# Interface mutations in a nanobody designed against a YokU family protein

The starting design was a 117-residue nanobody (VHH) that sat against a YokU family protein from Bacillales, mainly through CDR3 and with support from CDR2 and CDR1.

Target sequence: MGHNELKICEWCEEKTASPFSSDVYWELPDGSRAIQITHVPGLRCSRCDMEYQEELVINEIEDQLMLIDTRAIDKEIEYNNLMAIPRLLKKNYFRF

Starting nanobody: QLQLVESGGGLVQAGGSMRLSCAASGFISNYAMGWHRQAPGKQRELVAKIRDESTIYGDSVKGRFTISRDNTKNTVYLQMNSLKVEDTAVYYCAAFTIYNGRLRTYWGQGTQVTVSS

Folding the sequences together gives this model.
């Protein structure tokens, strides 16, 4: 238990990237403003100090932001709280 | 799309100096910039990177090479001193940015540096 395996850094290509929670500025899908999402699961490279997110996490955030009402989000939201916001598309857009 | 063009490579005697330039097609102030190299039969390796005021150098070049940038000219430089035969490689300029979590990398075409003894 307990060893995070190092991953190849997407920037410098050394096997020095490891899990790291980071704060990420994120432009909303409509381009109106950016918010800060805190404690986002990601990677940090100990060699070149690059911090980034893997595609699965990015896609999940993109999908969530497209499907929620972002007007209640101020300048900042914690990742788990963002992902917990109920999605608008569950509100019967197609019911007669 | 940001385009990067390297220049300044060529043949140089061991112990000599050479300066590489990388001209960008747009503003580079929001990018981390870097130089990588690849010698025949070896993997591409980091030579130098600059992000804001912070610089990182590969172990084999530390103390001999200096990366710098001029954001007003959208240009990045690599000053190479005390060159060794082992520095022979194709040198690539790179620009790195993060947008909404994604790393985006732009590479130049490379410039050959050959160090003769």
């Amino acid at each position: 238990m307990g060893h995070n395996e190092l991953k190849i850094c997407e920037w410098c290509e050394e096997k020095t990237a490891s899990p790291f929670s980071s704060d990420v500025y994120w432009e909303l899908p409509d381009g109106s403003r950016a918010i800060q999402i805190t404690h986002v699961p990601g990677l940090r490279c100990s060699r070149c100090d690059m911090e980034y997110q893997e595609e699965l996490v990015i896609n999940e955030i993109e999908d969530q932001l497209m499907l929620i009402d972002t007007r209640a989000i101020d300048k900042e939201i914690e990742y788990n709280n963002l992902m917990a916001i109920p999605r608008l598309l569950k509100k019967n857009y197609f019911r007669f | 799309q940001l385009q990067l063009v390297e220049s300044g490579g060529g043949l140089v005697q061991a112990g000599g100096s050479m300066r590489l330039s990388c001209a960008a097609s747009g503003f580079i102030s929001n990018y981390a910039m870097g130089w990588h190299r690849q010698a025949p039969g070896k993997q591409r390796e980091l030579v130098a990177k600059i992000r804001d005021e912070s610089t990182i150098y590969g172990d084999s070049v530390k103390g001999r090479f200096t990366i710098s940038r001029d954001n007003t000219k959208n240009t990045v430089y690599l000053q190479m001193n005390s060159l060794k035969v082992e520095d022979t490689a194709v040198y690539y300029c790179a620009a790195f940015t993060i947008y909404n979590g994604r790393l985006r990398t732009y590479w130049g075409q490379g410039t050959q540096v050959t160090v003769s003894s």

Residues are numbered sequentially along each chain, not by an antibody scheme. Binder Ala32, Lys49, Phe96 and Leu103 gathered around Trp11 in a target loop, while CDR2 also met target Cys48 and Asp49. Binder residues 98 to 102 ran across the target's strands to a helix carrying Glu55 and Glu62. All structures were computed, and effects on binding were estimated from those models rather than measured.

## 1. Ile56 to Thr

Mutating binder Ile56 to Thr was predicted to be severely damaging relative to the start, the initial running best. This CDR2 isoleucine had rested against target Cys48, and with threonine no reliable pose emerged. The smaller, more polar side chain probably covered the cysteine poorly.

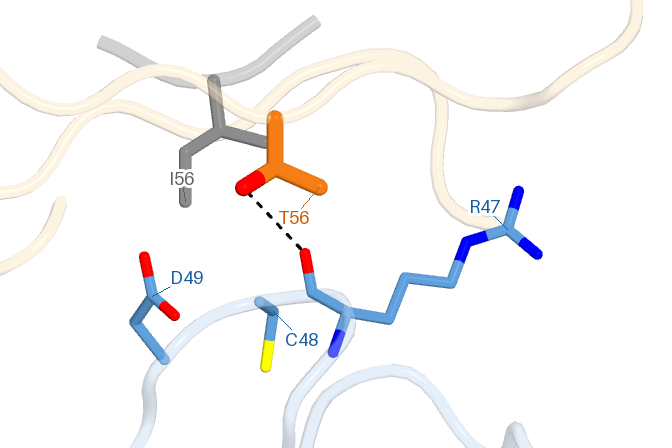
Ile56 to Thr near target Arg47, Cys48 and Asp49, with the old side chain gray, the new one orange and target residues blue. Throughout, dashed lines are the polar contacts of just the one model drawn; the text counts only contacts that most of the models share.

## 2. Ile56 to Ser

Binder Ile56 to Ser was also predicted to be highly damaging. Serine offered even less nonpolar surface for target Cys48, and the nanobody could not be placed with confidence, again suggesting a need for hydrophobic packing.

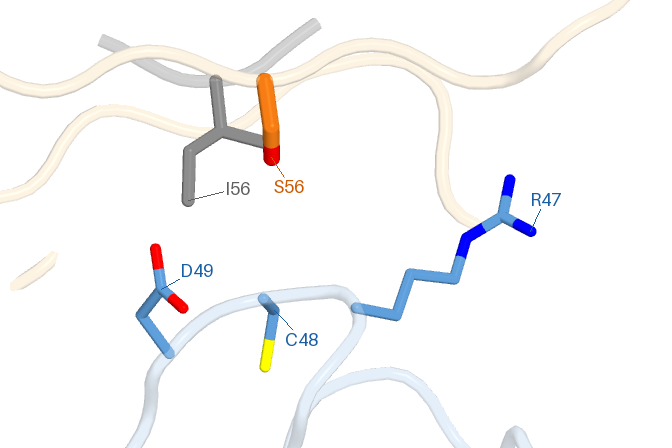
Ile56 to Ser beside target Arg47, Cys48 and Asp49.

## 3. Tyr99 to Ile

In CDR3, Tyr99 to Ile was predicted to do substantial damage. Tyrosine had lain against target Glu27 and hydrogen-bonded to it, whereas the variant had no dependable pose. A branched, purely nonpolar side chain may have suited this acidic neighbor poorly.

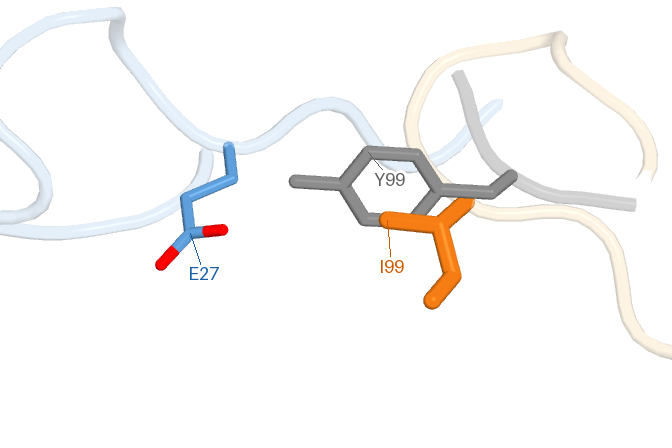
Tyr99 to Ile beside target Glu27.

## 4. Asn100 to Leu

The prediction for binder Asn100 to Leu was strongly damaging. Asparagine had contacted target Trp26 and hydrogen-bonded to the Glu27 backbone. Leucine is similar in size but lacks the amide, which may explain why the complex became uncertain.

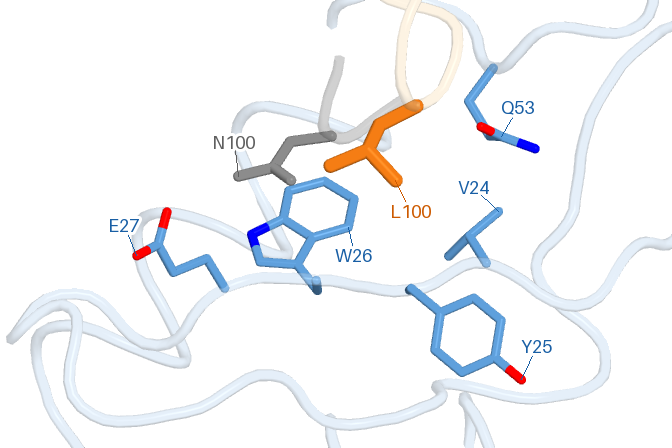
Asn100 to Leu near target Val24, Tyr25, Trp26, Glu27 and Gln53.

## 5. Gly101 to Leu

Changing binder Gly101 to Leu was predicted to be damaging. Glycine had formed a main-chain hydrogen bond with the backbone of target Gln53, and the variant gave no convincing pose. An added side chain plausibly hindered that close approach.

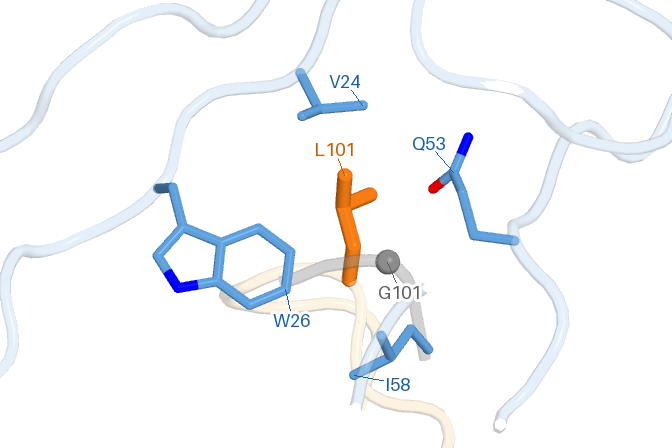
Gly101 to Leu among target Val24, Trp26, Gln53 and Ile58.

## 6. Arg102 to Leu

Binder Arg102 to Leu was predicted to be very damaging. On the target helix, arginine had made salt bridges with Glu55 and Glu62, hydrogen-bonded to Asn59 and leaned on Ile58. Leucine could supply only the nonpolar part of this chemistry, and its placement was unresolved.

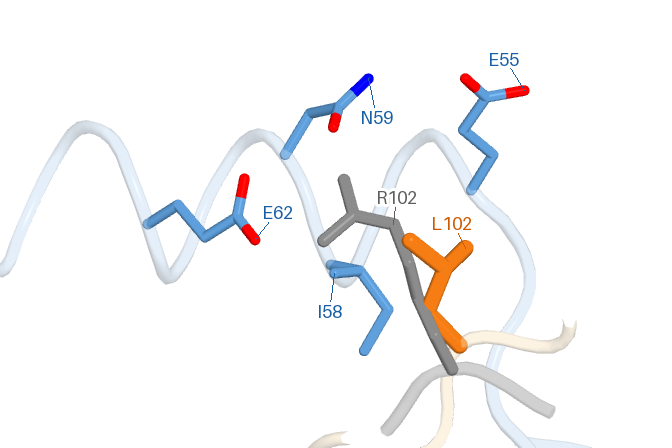
Arg102 to Leu facing target Glu55, Ile58, Asn59 and Glu62.

## 7. Tyr57 to Asp and Arg102 to Met

Together, binder Tyr57 to Asp and Arg102 to Met were predicted to be damaging. Tyr57 in CDR2 had made no consistent target contact, while methionine removed the charge that had paired with target Glu55 and Glu62. No trustworthy pose resulted, and the effects of the two mutations could not be separated.

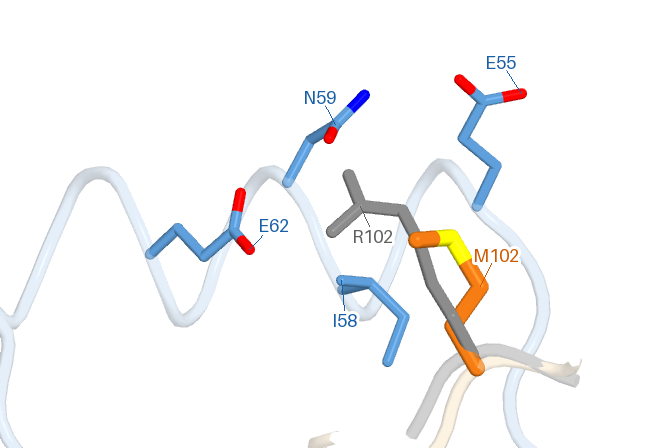
Arg102 to Met facing target Glu55, Ile58, Asn59 and Glu62.

## 8. Phe96 to Trp

Enlarging binder Phe96 to Trp had a damaging predicted effect. The CDR3 phenylalanine had packed against target Trp11, but the variant's position was uncertain. The larger ring may not have fitted among the residues surrounding Trp11. The start remained the running best.

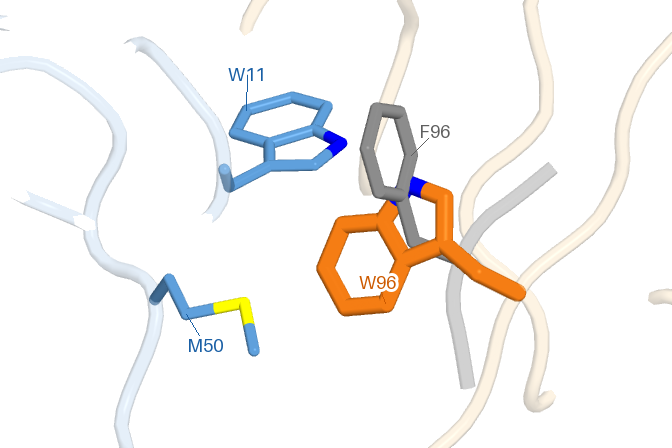
Phe96 to Trp near target Trp11 and Met50.

## 9. Ala32 to Gly

Ala32 to Gly, in CDR1, was predicted to be advantageous and was carried forward. Alanine had pressed against target Trp11, whereas glycine only grazed it. Removing the methyl group may have eased crowding around the indole or allowed the binder backbone to adjust.

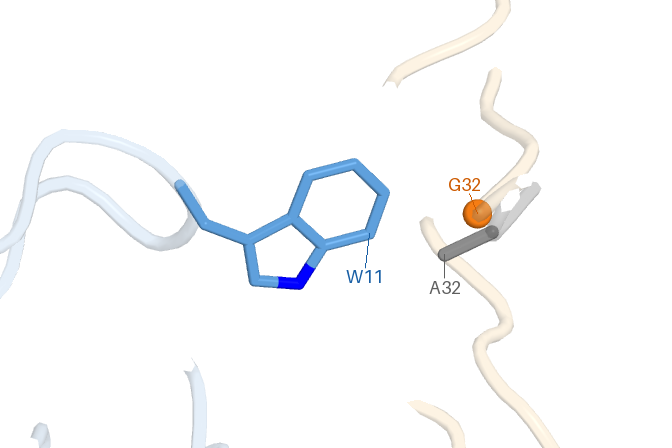
Ala32 to Gly beside target Trp11.

## 10. Tyr99 to Asn

On the Gly32 background, binder Tyr99 to Asn was predicted to be advantageous, giving a new running best. The tyrosine's contacts with target Glu27 disappeared, and asparagine found no stable partner. Elsewhere, binder Arg44 gained a salt bridge with target Glu13, and binder Leu46 met target Cys48. The benefit may therefore have been indirect, and loss of the Glu27 hydrogen bond alone seemed insufficient to explain the isoleucine result.

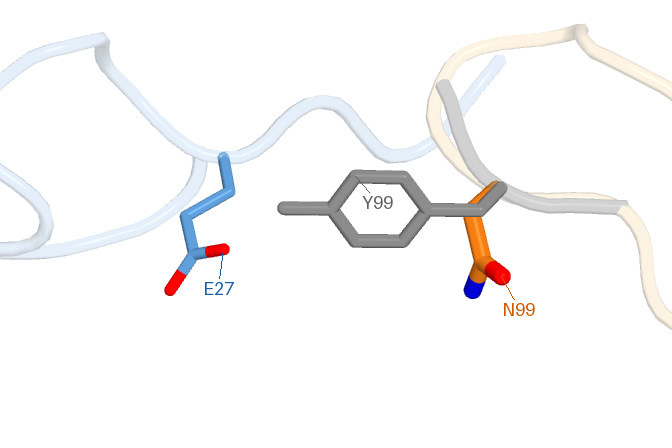
Tyr99 to Asn beside target Glu27.

## 11. Gly101 to Met

Severe damage was predicted for binder Gly101 to Met. The running best had retained the backbone hydrogen bond to target Gln53, but the variant could not be reliably positioned. Even a flexible, unbranched side chain seemed hard to accommodate here.

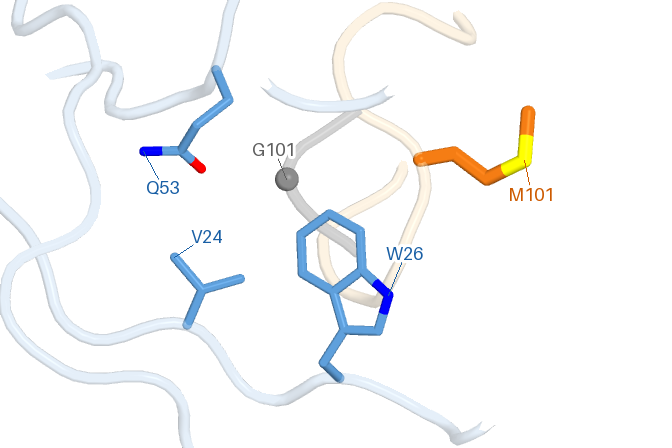
Gly101 to Met, overlaid on the earlier design's pose, near target Val24, Trp26 and Gln53.

## 12. Ala95 to Ile

At the base of CDR3, Ala95 to Ile was predicted to be highly damaging. Alanine had brushed target Trp11; isoleucine made no lasting contact, and the pose moved. Binder Tyr31 reached target Trp11 and Met50, and binder Lys49 bonded to the Trp11 backbone, but binder His36 and Arg44 lost their interactions with target Trp11 and Glu13, respectively. The added bulk probably disturbed how the loop was seated.

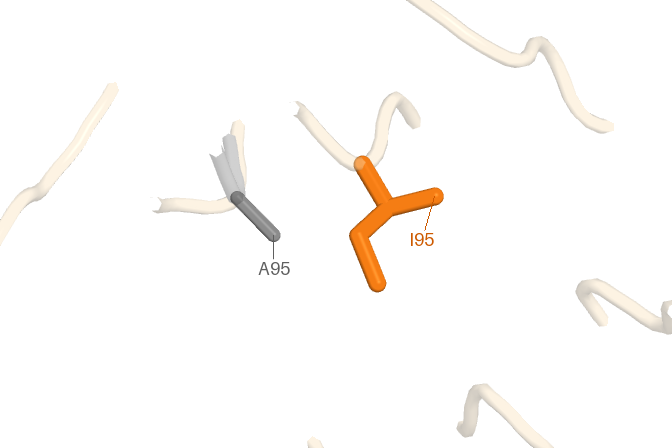
Ala95 to Ile, with no target residue near enough to be drawn.

## 13. Ile56 to Leu and Gly101 to His

Combining binder Ile56 to Leu with Gly101 to His was predicted to be strongly damaging. In a shifted pose, residue 56 exchanged target Cys48 and Asp49 for Cys12 and Arg47, while histidine lay against target Trp26 and Ile58 without the Gln53 backbone bond. Binder Lys49 and Arg51 gained contacts around target Trp11 as binder His36 and Arg44 lost theirs. The outcome fitted a preference for Gly101, although neither mutation was tested alone.

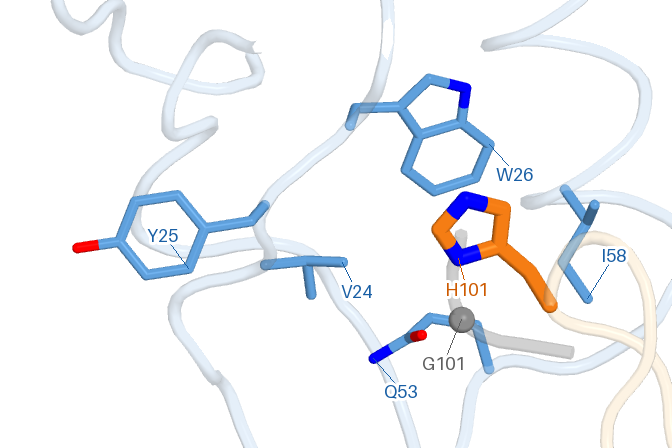
Gly101 to His among target Val24, Tyr25, Trp26, Gln53 and Ile58.

## 14. Arg102 to Phe

Binder Arg102 to Phe was predicted to be severely damaging. A neutral ring could not reproduce the salt bridges to target Glu55 and Glu62, and no clear pose was found. Like the leucine and methionine variants, this pointed to a need for positive charge.

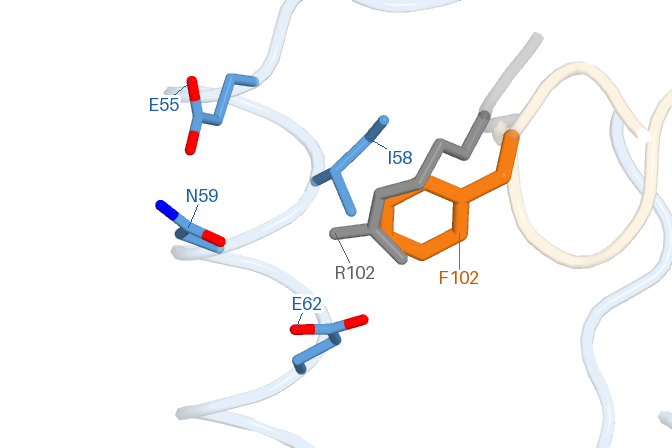
Arg102 to Phe facing target Glu55, Ile58, Asn59 and Glu62.

## 15. Asn100 to Leu

Made this time alongside Gly32 and Asn99, binder Asn100 to Leu was again predicted to be very damaging. Asparagine's contacts with target Trp26 and the Glu27 backbone gave way to an uncertain complex, suggesting that the amide mattered in both backgrounds.

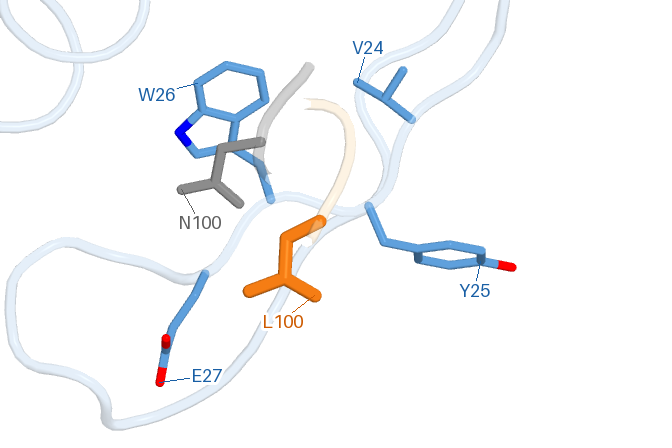
Asn100 to Leu near target Val24, Tyr25, Trp26 and Glu27.

## 16. Asn99 to Tyr and Thr105 to Ser

Binder Asn99 to Tyr and Thr105 to Ser were jointly predicted to be advantageous, and both were kept. Tyrosine recovered its packing and hydrogen bond with target Glu27, and serine contacted target Trp11 as threonine had. Binder Leu46 left target Cys48. Only Ser105 distinguished this design from the lower-ranked variant 9, implying that serine helped when Tyr99 was present, though the contacts did not show why.

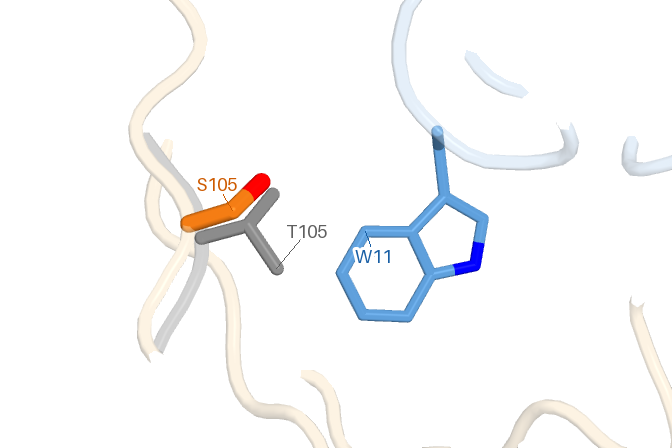
Thr105 to Ser beside target Trp11.

## 17. Ala94 to Leu

For binder Ala94 to Leu, the predicted damage was large. Both side chains touched target Trp11, but with leucine, binder Ser105 lost its contact with that tryptophan while binder Lys49 gained one. The extra volume may have unsettled the packing around the indole.

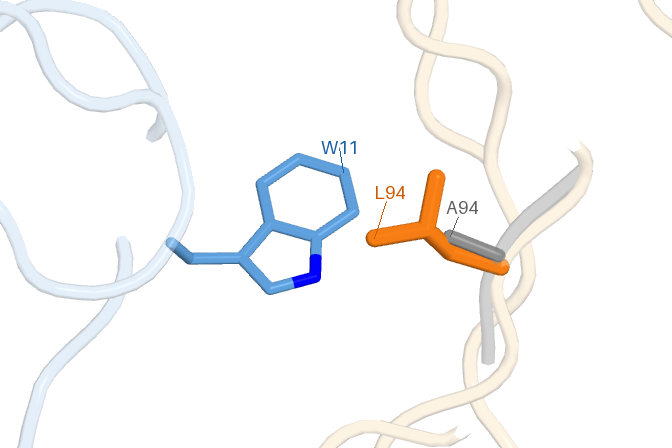
Ala94 to Leu beside target Trp11.

## 18. Leu103 to Phe

Binder Leu103 to Phe was predicted to be advantageous and was retained. The CDR3 residue kept target Glu10 and Tyr52 as neighbors and exchanged Met50 for Trp11 as the pose moved. New hydrogen bonds linked binder His36 to target Glu13 and binder Lys49 to the target backbone at Glu10 and Trp11. Binder His36, Arg44 and Leu46 lost interactions with target Trp11, Glu13 and Cys12, respectively. Aromatic packing against Trp11 and Tyr52 may have favored the new arrangement.

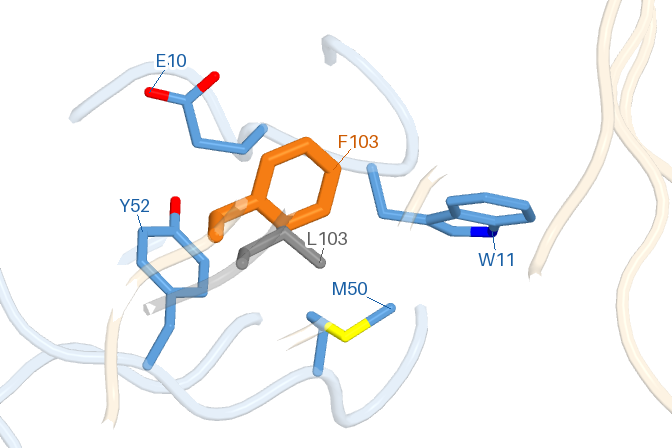
Leu103 to Phe among target Glu10, Trp11, Met50 and Tyr52.

## The final design and the target's preferences

Variant 18 was the best overall, differing from the start by Ala32 to Gly, Leu103 to Phe and Thr105 to Ser. Its interface was modelled with confidence, and its predicted binding was far better than that of the start.

Final nanobody: QLQLVESGGGLVQAGGSMRLSCAASGFISNYGMGWHRQAPGKQRELVAKIRDESTIYGDSVKGRFTISRDNTKNTVYLQMNSLKVEDTAVYYCAAFTIYNGRFRSYWGQGTQVTVSS

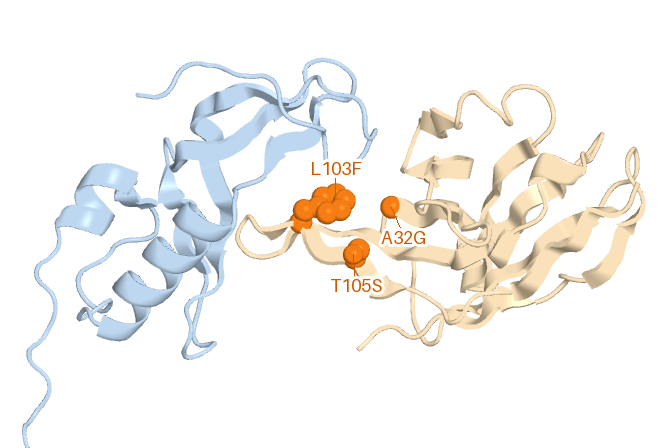
The final complex, with the target pale blue, the binder pale orange and side chains that differ from the start as orange spheres.

The predictions favored a binder that surrounded target Trp11 without crowding it, using aromatic Phe96 and Phe103 together with small residues at positions 32, 94, 95 and 105. In CDR2, hydrophobic Ile56 finished against target Trp11 and Cys12, while binder Lys49 and Arg51 combined packing with hydrogen bonds to the target backbone.

Along CDR3, the models preferred the Asn100 amide for the target's Glu27 backbone, Gly101 for a close approach to target Gln53, and positively charged Arg102 for the acidic helix. Binder position 99 accepted tyrosine or asparagine in the backgrounds tried. The predictions argued against isoleucine there, small polar residues at 56, added bulk at 94 to 96 or 101, and nonpolar replacements at 100 or 102.